Designing a minibinder against a Rhodobacterales lipocalin domain

The most distinctive residue at this site is a tryptophan on a target helix, with several binder side chains gathered around its rings. The target is a lipocalin/cytosolic fatty-acid binding domain-containing protein from Rhodobacterales, and its partner is a 71-residue minibinder with three helices and a short strand. Every structure and outcome here comes from computation, not measurement.

Target sequence: MMRRVLTGLVLVILAACTAEQPVLTQGAVLRDPSAQIASQTNVTADRMAGSWVIRQRFASQSGPLGVVTFYTLPDGALQMAQTRQTCDVDPCGNDQILVLIEPMGPGRWSPVDVPVFFPREELWVMWMDFDNRTAAIGTPSGEFGWIMDKNPTGGGDRIAAARDIMDWFGYDVSQLQEVAQ

Starting binder: SAKEKILEHAKNLVFDPPDGVDGEELREELVEFTKEELKEYNEEGASDDEANLEFAKIMKKFKEYLEKKAQ

The predicted pose of the binder on its target:
């Protein structure tokens, strides 16, 4: 691929072509990559710890199906336990996956040595409510995003706030779906 | 207080902005915008859930402000 571009054209064209290709998306993209995005500096591993119920997610993303659990490790690292759907055998099943994620800055963790189907993007805590009950999780590329809460029901106000904040950060929240508990 | 929690949240964001935007300057601008918005906010009896919603409203208003400023 790159060799053919080099023989026929100046490499600079690559940037223009890639930046101008909205047509390559067949469905809705999860996040506008030109939008602002932030992470929250005061989200430590201790605030992440424990079990979180996935309350809203995108249908088109690869992501946790019900509960994600974080176990604290030294130096701010976390182990993240989750269930994900896999279809590498017929019929499709659900696999329990335990992933090491290492701190990459304030409110940011990067997965280490993950299976090929697992997103390699940094996990950003874009927002966590004032009492550690609801969190909005995403990544700059928009490859995934979800809203998780300590409880399987309730919390409508804080979940609505999480949706509005994800919208601010460029996520298409019209595609964000409630997860049946 | 609800006002203090909202302002502290604005201060604790770390932006990864597009090229040509200073993320620290953007955060400082949000903090000043939030202070101005909070002058009219009635925090009497506000729950944490109400404060969470108010922060989200401030963020929406800030987005509109930035869009107008860029025009």
């Amino acid at each position: 691929m790159m060799r053919r571009v080099l023989t026929g054209l100046v490499l600079v064209i690559l940037a223009a072509c890639t930046a101008e290709q909205p047509v390559l998306t067949q469905g809705a993209v999860l996040r506008d990559p030109s939008a602002q995005i932030a992470s929250q500096t005061n989200v430590t591993a201790d605030r992440m710890a424990g079990s979180w119920v996935i309350r809203q997610r995108f249908a088109s993303q690869s992501g946790p199906l019900g509960v994600v659990t974080f176990y604290t490790l030294p130096d701010g690292a976390l182990q993240m336990a989750q269930t994900r759907q896999t279809c590498d055998v017929d019929p499709c099943g659900n696999d329990q996956i335990l992933v090491l994620i290492e701190p990459m800055g304030p409110g940011r963790w990067s997965p280490v040595d993950v299976p090929v189907f697992f997103p390699r993007e940094e996990l950003w805590v874009m927002w966590m409510d004032f009492d550690n009950r609801t969190a909005a999780i995403g990544t700059p590329s928009g490859e995934f995003g979800w809203i998780m809460d300590k409880n399987p029901t309730g919390g409508g106000d804080r979940i609505a706030a999480a949706r509005d904040i994800m919208d601010w950060f460029g996520y298409d929240v019209s595609q964000l779906q409630e997860v049946a508990q | 207080s609800a006002k203090e929690k909202i302002l502290e949240h604005a201060k604790n964001l770390v932006f990864d902005p597009p090229d040509g935007v200073d993320g620290e300057e953007l955060r400082e601008e949000l903090v000043e915008f939030t202070k101005e918005e909070l002058k009219e906010y009635n925090e009497e009896g506000a729950s944490d859930d109400e404060a969470n919603l108010e922060f989200a409203k401030i963020m929406k208003k800030f987005k509109e402000y930035l869009e107008k400023k860029a025009q």

Each trial mutates the best design so far, called the parent. Trial 1 puts methionine in place of Phe15 and tyrosine in place of Asp49. Phe15, on the binder's strand, touches target Gln36, Ala38 and Trp168, while Asp49, on its third helix, forms a salt bridge with target Arg133. The predicted verdict is a large loss. The variant cannot be placed reliably on the target, so neither mutation can be singled out.

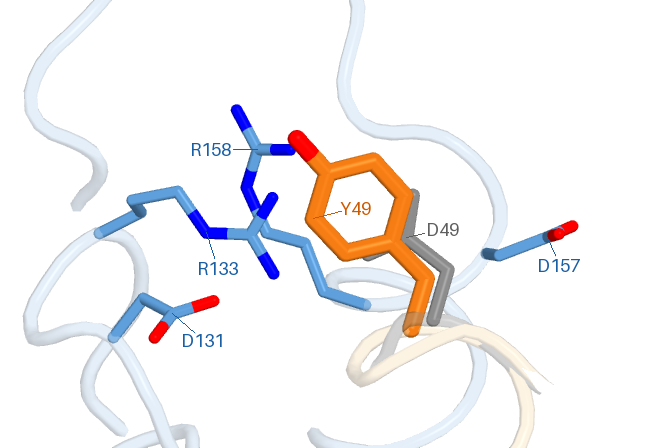
Tyrosine (orange) in place of Asp49 (gray), overlaid on the parent's pose, with target Asp131, Arg133, Asp157 and Arg158 in blue. Throughout, dashed lines are the polar contacts of just the one model drawn; the text goes by what most predictions agree on, which may be fewer bonds.

Trial 2 puts glutamate in place of both Val14 and Asn52. On the strand, Val14 makes backbone hydrogen bonds to target Ser39 and Arg108 and touches Thr41 and Pro106. On the third helix, Asn52 rests against target Trp127, Asp129 and Phe130. Predicted binding is much stronger, and this becomes the parent. Glu14 forms a salt bridge with target Arg108, Glu52 hydrogen-bonds to target Trp127 and the Phe130 backbone, and binder Asp49 gains a salt bridge with target Arg158. Longer side chains probably reach these polar partners better, though the two contributions are not separated.

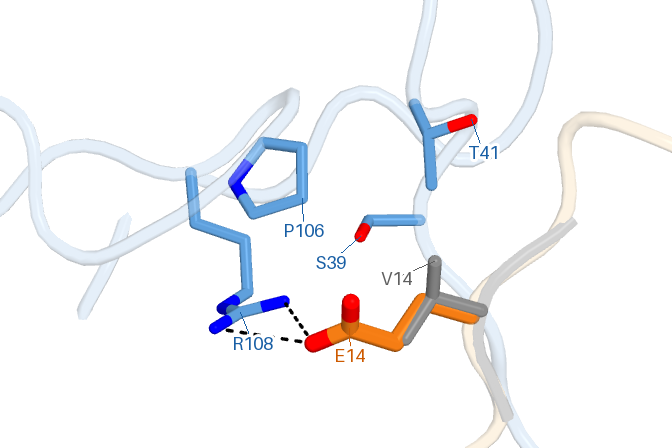
Glutamate in place of Val14, with target Ser39, Thr41, Pro106 and Arg108.

Trial 3 puts isoleucine in place of Glu14, the partner of target Arg108 and Pro106. The modelled interface is much less stable. Ile14 keeps the backbone pairing and touches target Thr41, but loses the salt bridge and the Pro106 contact. This spot seems to suit a long polar side chain better than a branched, greasy one.

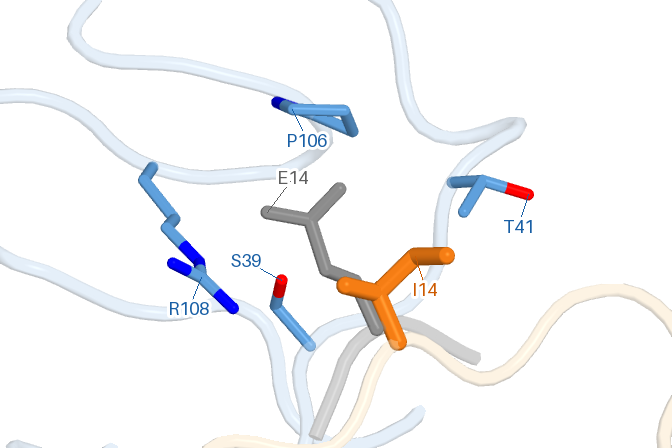
Isoleucine in place of Glu14, with target Ser39, Thr41, Pro106 and Arg108.

Trial 4 puts methionine in place of Lys63, which lies against target Trp168 from the third helix. Computed binding is weaker than the parent's. Met63 still touches the tryptophan, but binder Met59 loses its backbone hydrogen bond to it, and binder Phe55 leaves target Ile165. The helix may sit a little differently.

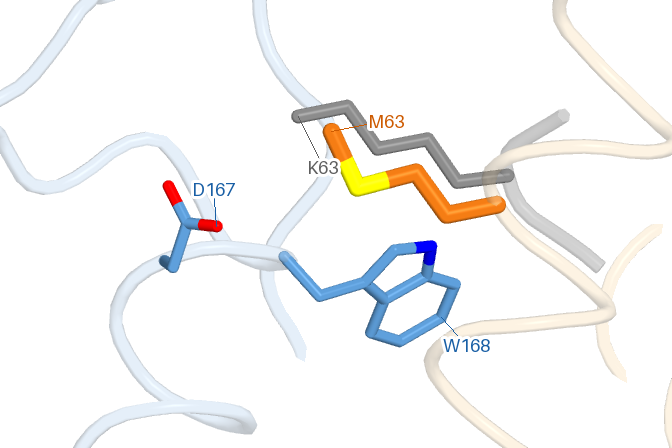
Methionine in place of Lys63, with target Asp167 and Trp168.

Trial 5 puts lysine in place of Pro18, a loop residue touching target Ser34 and Gln36, and arginine in place of Met59, which meets target Ile165, Trp168 and Phe169. The pair is expected to leave affinity about the same, and the parent stays. Lys18 hydrogen-bonds to the target's Pro33 backbone but approaches its like-charged Arg31, while Arg59 loses contact with target Phe169. Gains and losses may cancel.

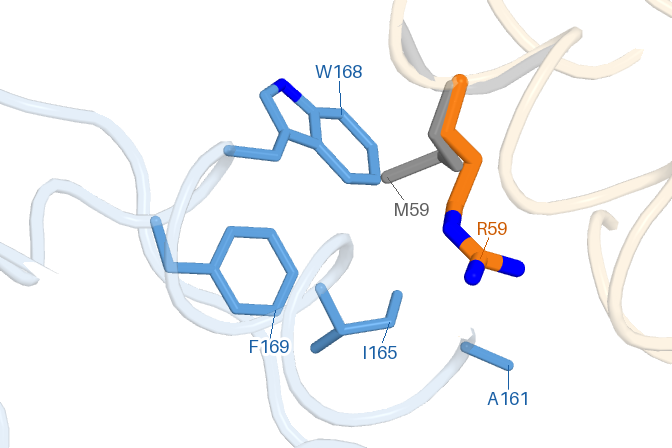
Arginine in place of Met59, with target Ala161, Ile165, Trp168 and Phe169.

Trial 6 puts lysine in place of Glu14, bridged to target Arg108, and arginine in place of Phe55, which touches target Ile165. If you make both mutations, predicted binding goes down. Lys14 lies along Arg108 without a salt bridge, Arg55 contacts target Trp127 and Phe130, and binder Glu52 loses its hydrogen bond to Trp127. The cost could come from either position.

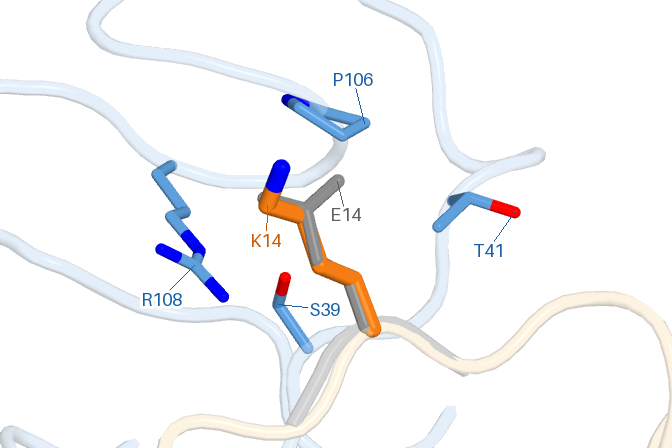
Lysine in place of Glu14, with target Ser39, Thr41, Pro106 and Arg108.

Trial 7 puts serine in place of Asn12, just before the strand, where it hydrogen-bonds to target Thr41 and touches Asn42. The computed verdict is neutral, and the parent stays. Serine loses the side-chain hydrogen bond but keeps those made by the backbone, which probably matter more.

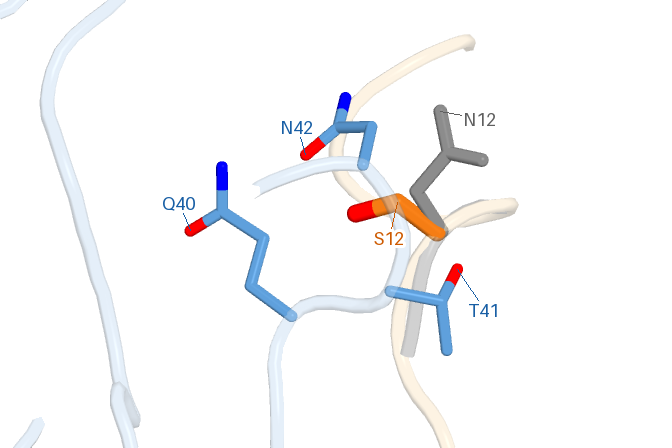
Serine in place of Asn12, with target Gln40, Thr41 and Asn42.

Trial 8 puts leucine in place of Pro18, the loop residue against target Ser34 and Gln36. Predicted binding is much stronger, and Leu18 joins the two glutamates in the parent. Leucine touches only Gln36, so its contacts do not explain the gain. Perhaps it frees the loop backbone while keeping a nonpolar surface against the target.

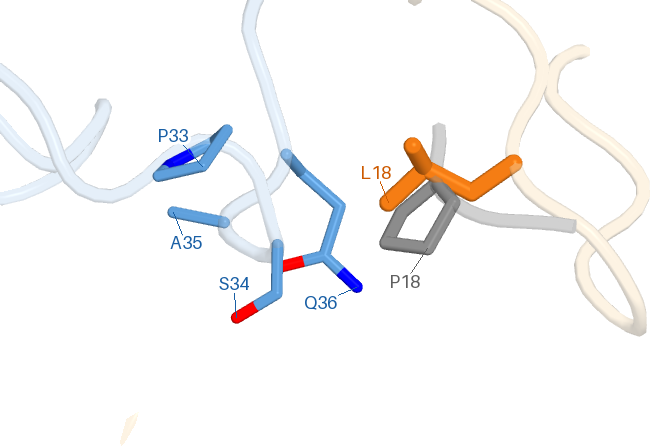
Leucine in place of Pro18, with target Pro33, Ser34, Ala35 and Gln36.

Trial 9 puts threonine in place of Ser47, a loop residue with no consistent target contact. The modelled interface is about as stable as before, and serine stays. Threonine finds no partner either, which likely explains the result.

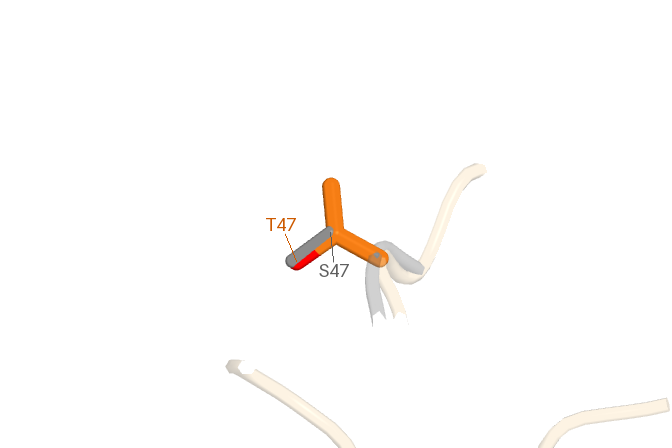
Threonine in place of Ser47, with no target residue close enough to draw.

Trial 10 puts tyrosine in place of Phe15, which touches target Gln36, Ala38 and Trp168, and arginine in place of Leu53, which meets target Asp157 and Ala161 from the third helix. With both present, predicted binding is far weaker than the parent's. Tyr15 loses Trp168, Arg53 loses Ala161, and binder Lys60 loses its salt bridge with target Asp164. Added polarity and bulk at either position may disrupt close packing.

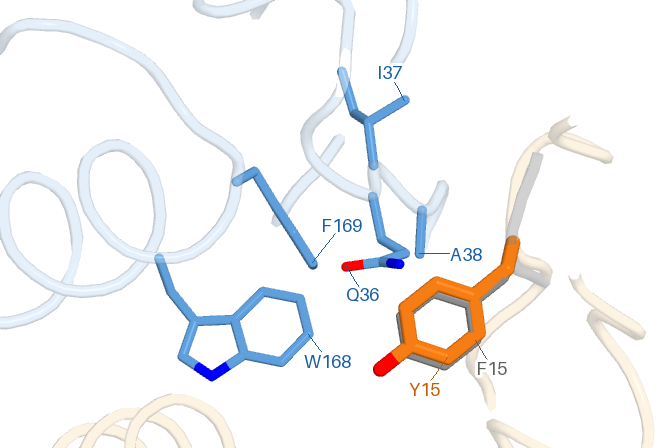
Tyrosine in place of Phe15, with target Gln36, Ile37, Ala38, Trp168 and Phe169.

Trial 11 puts asparagine in place of Asp16, which follows the strand, pairs backbones with target Ile37 and touches Trp124. The mutation is expected to leave affinity intact and is not carried forward. Asparagine makes the same contacts, suggesting that the charge is dispensable.

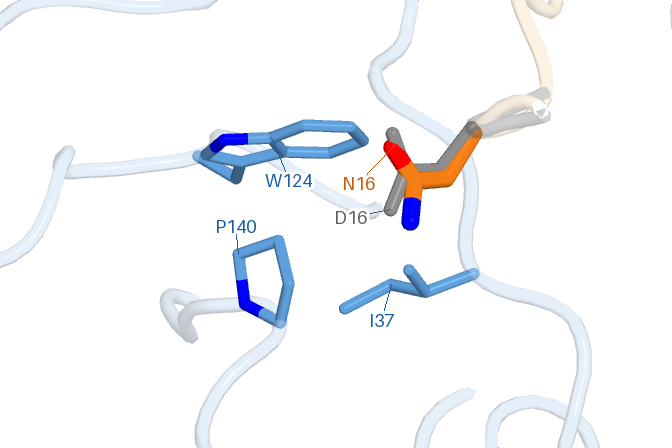
Asparagine in place of Asp16, with target Ile37, Trp124 and Pro140.

Trial 12 again puts asparagine in place of Asp16, beside target Ile37 and Trp124, and adds lysine in place of Glu64, a third-helix residue with no lasting target contact. If you make both, computed binding stays put, as does the parent. Asn16 adds a hydrogen bond to the Ile37 backbone, apparently worth little, and Lys64 stays free of the target.

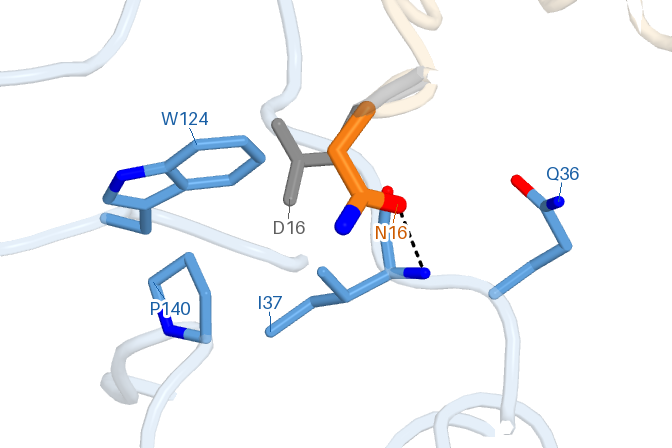
Asparagine in place of Asp16, with target Gln36, Ile37, Trp124 and Pro140.

Trial 13 puts valine in place of Leu13, a strand residue resting on target Ala38. The prediction comes out as a loss. Valine only grazes target Ala38, Ser39 and Thr41, and binder Glu14 slips off target Pro106. The shorter side chain probably cannot fill the space.

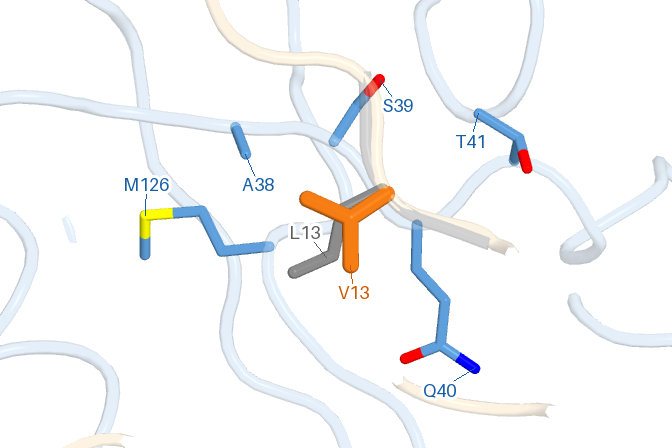
Valine in place of Leu13, with target Ala38, Ser39, Gln40, Thr41 and Met126.

Trial 14 puts valine in place of Ala46, a loop residue outside the interface. Predicted binding is about the same, and alanine stays. Valine does not engage the target either, and binder Ala51 loses contact with target Phe130 at no evident cost.

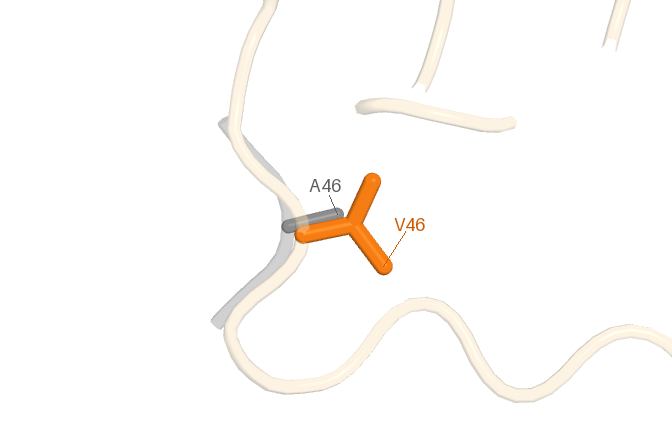
Valine in place of Ala46, with no target residue close enough to draw.

Trial 15 puts arginine in place of Glu14, which touches target Pro106 and bridges to Arg108. The modelled interface is about as stable as before, and glutamate stays. Arg14 keeps the backbone pairing with target Ser39 and lies against Arg108 despite their like charges. The salt bridge therefore looks replaceable, perhaps by packing between the two arginines.

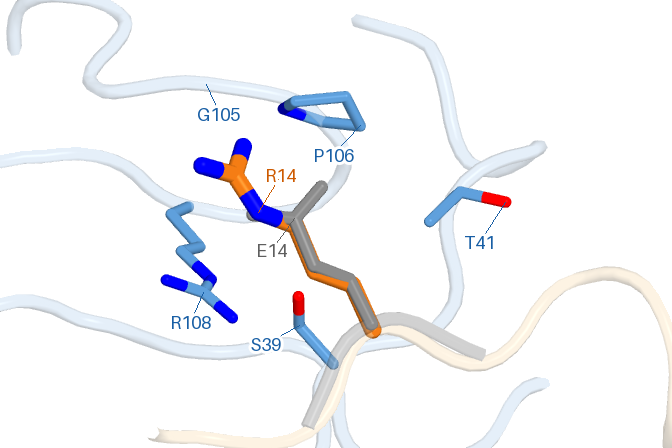
Arginine in place of Glu14, with target Ser39, Thr41, Gly105, Pro106 and Arg108.

Trial 16 combines asparagine in place of Asp16, next to target Ile37 and Trp124, with valine in place of Ala46, outside the interface. Affinity is expected to remain about the same, and neither is kept. Asn16 holds the old contacts and adds a hydrogen bond to the Ile37 backbone, while Val46 finds no partner. Both positions seem tolerant of these modest swaps.

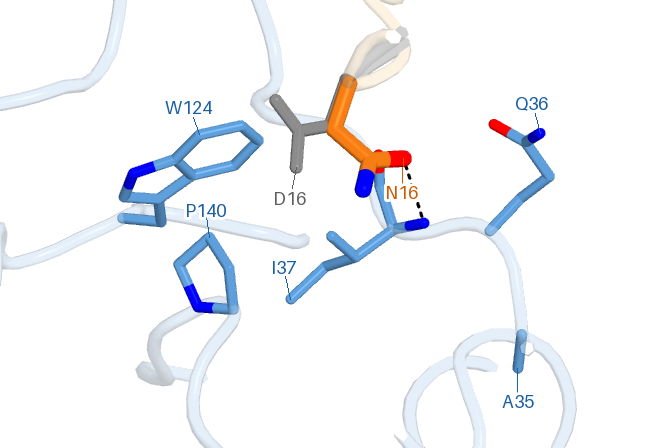
Asparagine in place of Asp16, with target Ala35, Gln36, Ile37, Trp124 and Pro140.

The best design is the one from trial 8, carrying Glu14, Leu18 and Glu52. Its interface is modelled with confidence, and its predicted binding is far stronger than the starting binder's.

Final binder: SAKEKILEHAKNLEFDPLDGVDGEELREELVEFTKEELKEYNEEGASDDEAELEFAKIMKKFKEYLEKKAQ

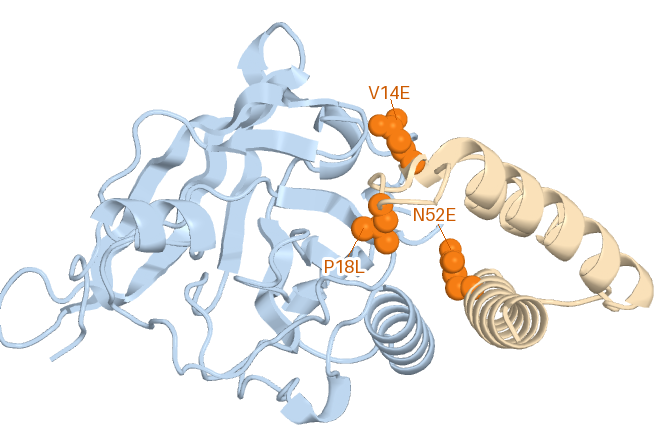
The final complex, with the target pale blue, the binder pale orange and the mutated side chains as orange spheres.

For this target, the predictions favor a binder strand that pairs with target Thr41, Ser39 and Ile37 through the backbone at positions 12, 14 and 16. Positions 12 and 16 accept small polar swaps. Position 13 prefers leucine to valine, position 14 does best with long, polar glutamate or arginine, and position 18 prefers leucine to proline.

Along the binder's third helix, the favored arrangement has Glu52 hydrogen-bonding to target Trp127 and Phe130, and Asp49 pairing with target Arg133 and Arg158. Nonpolar Leu53, Phe55 and Met59 cover the target helix, while Lys63 and the strand's Phe15 meet target Trp168. The predictions argue against isoleucine at 14 and methionine at 63. They also suggest caution in replacing Phe15 or Asp49, or putting arginine at 53 or 55, though that evidence comes only from paired mutations.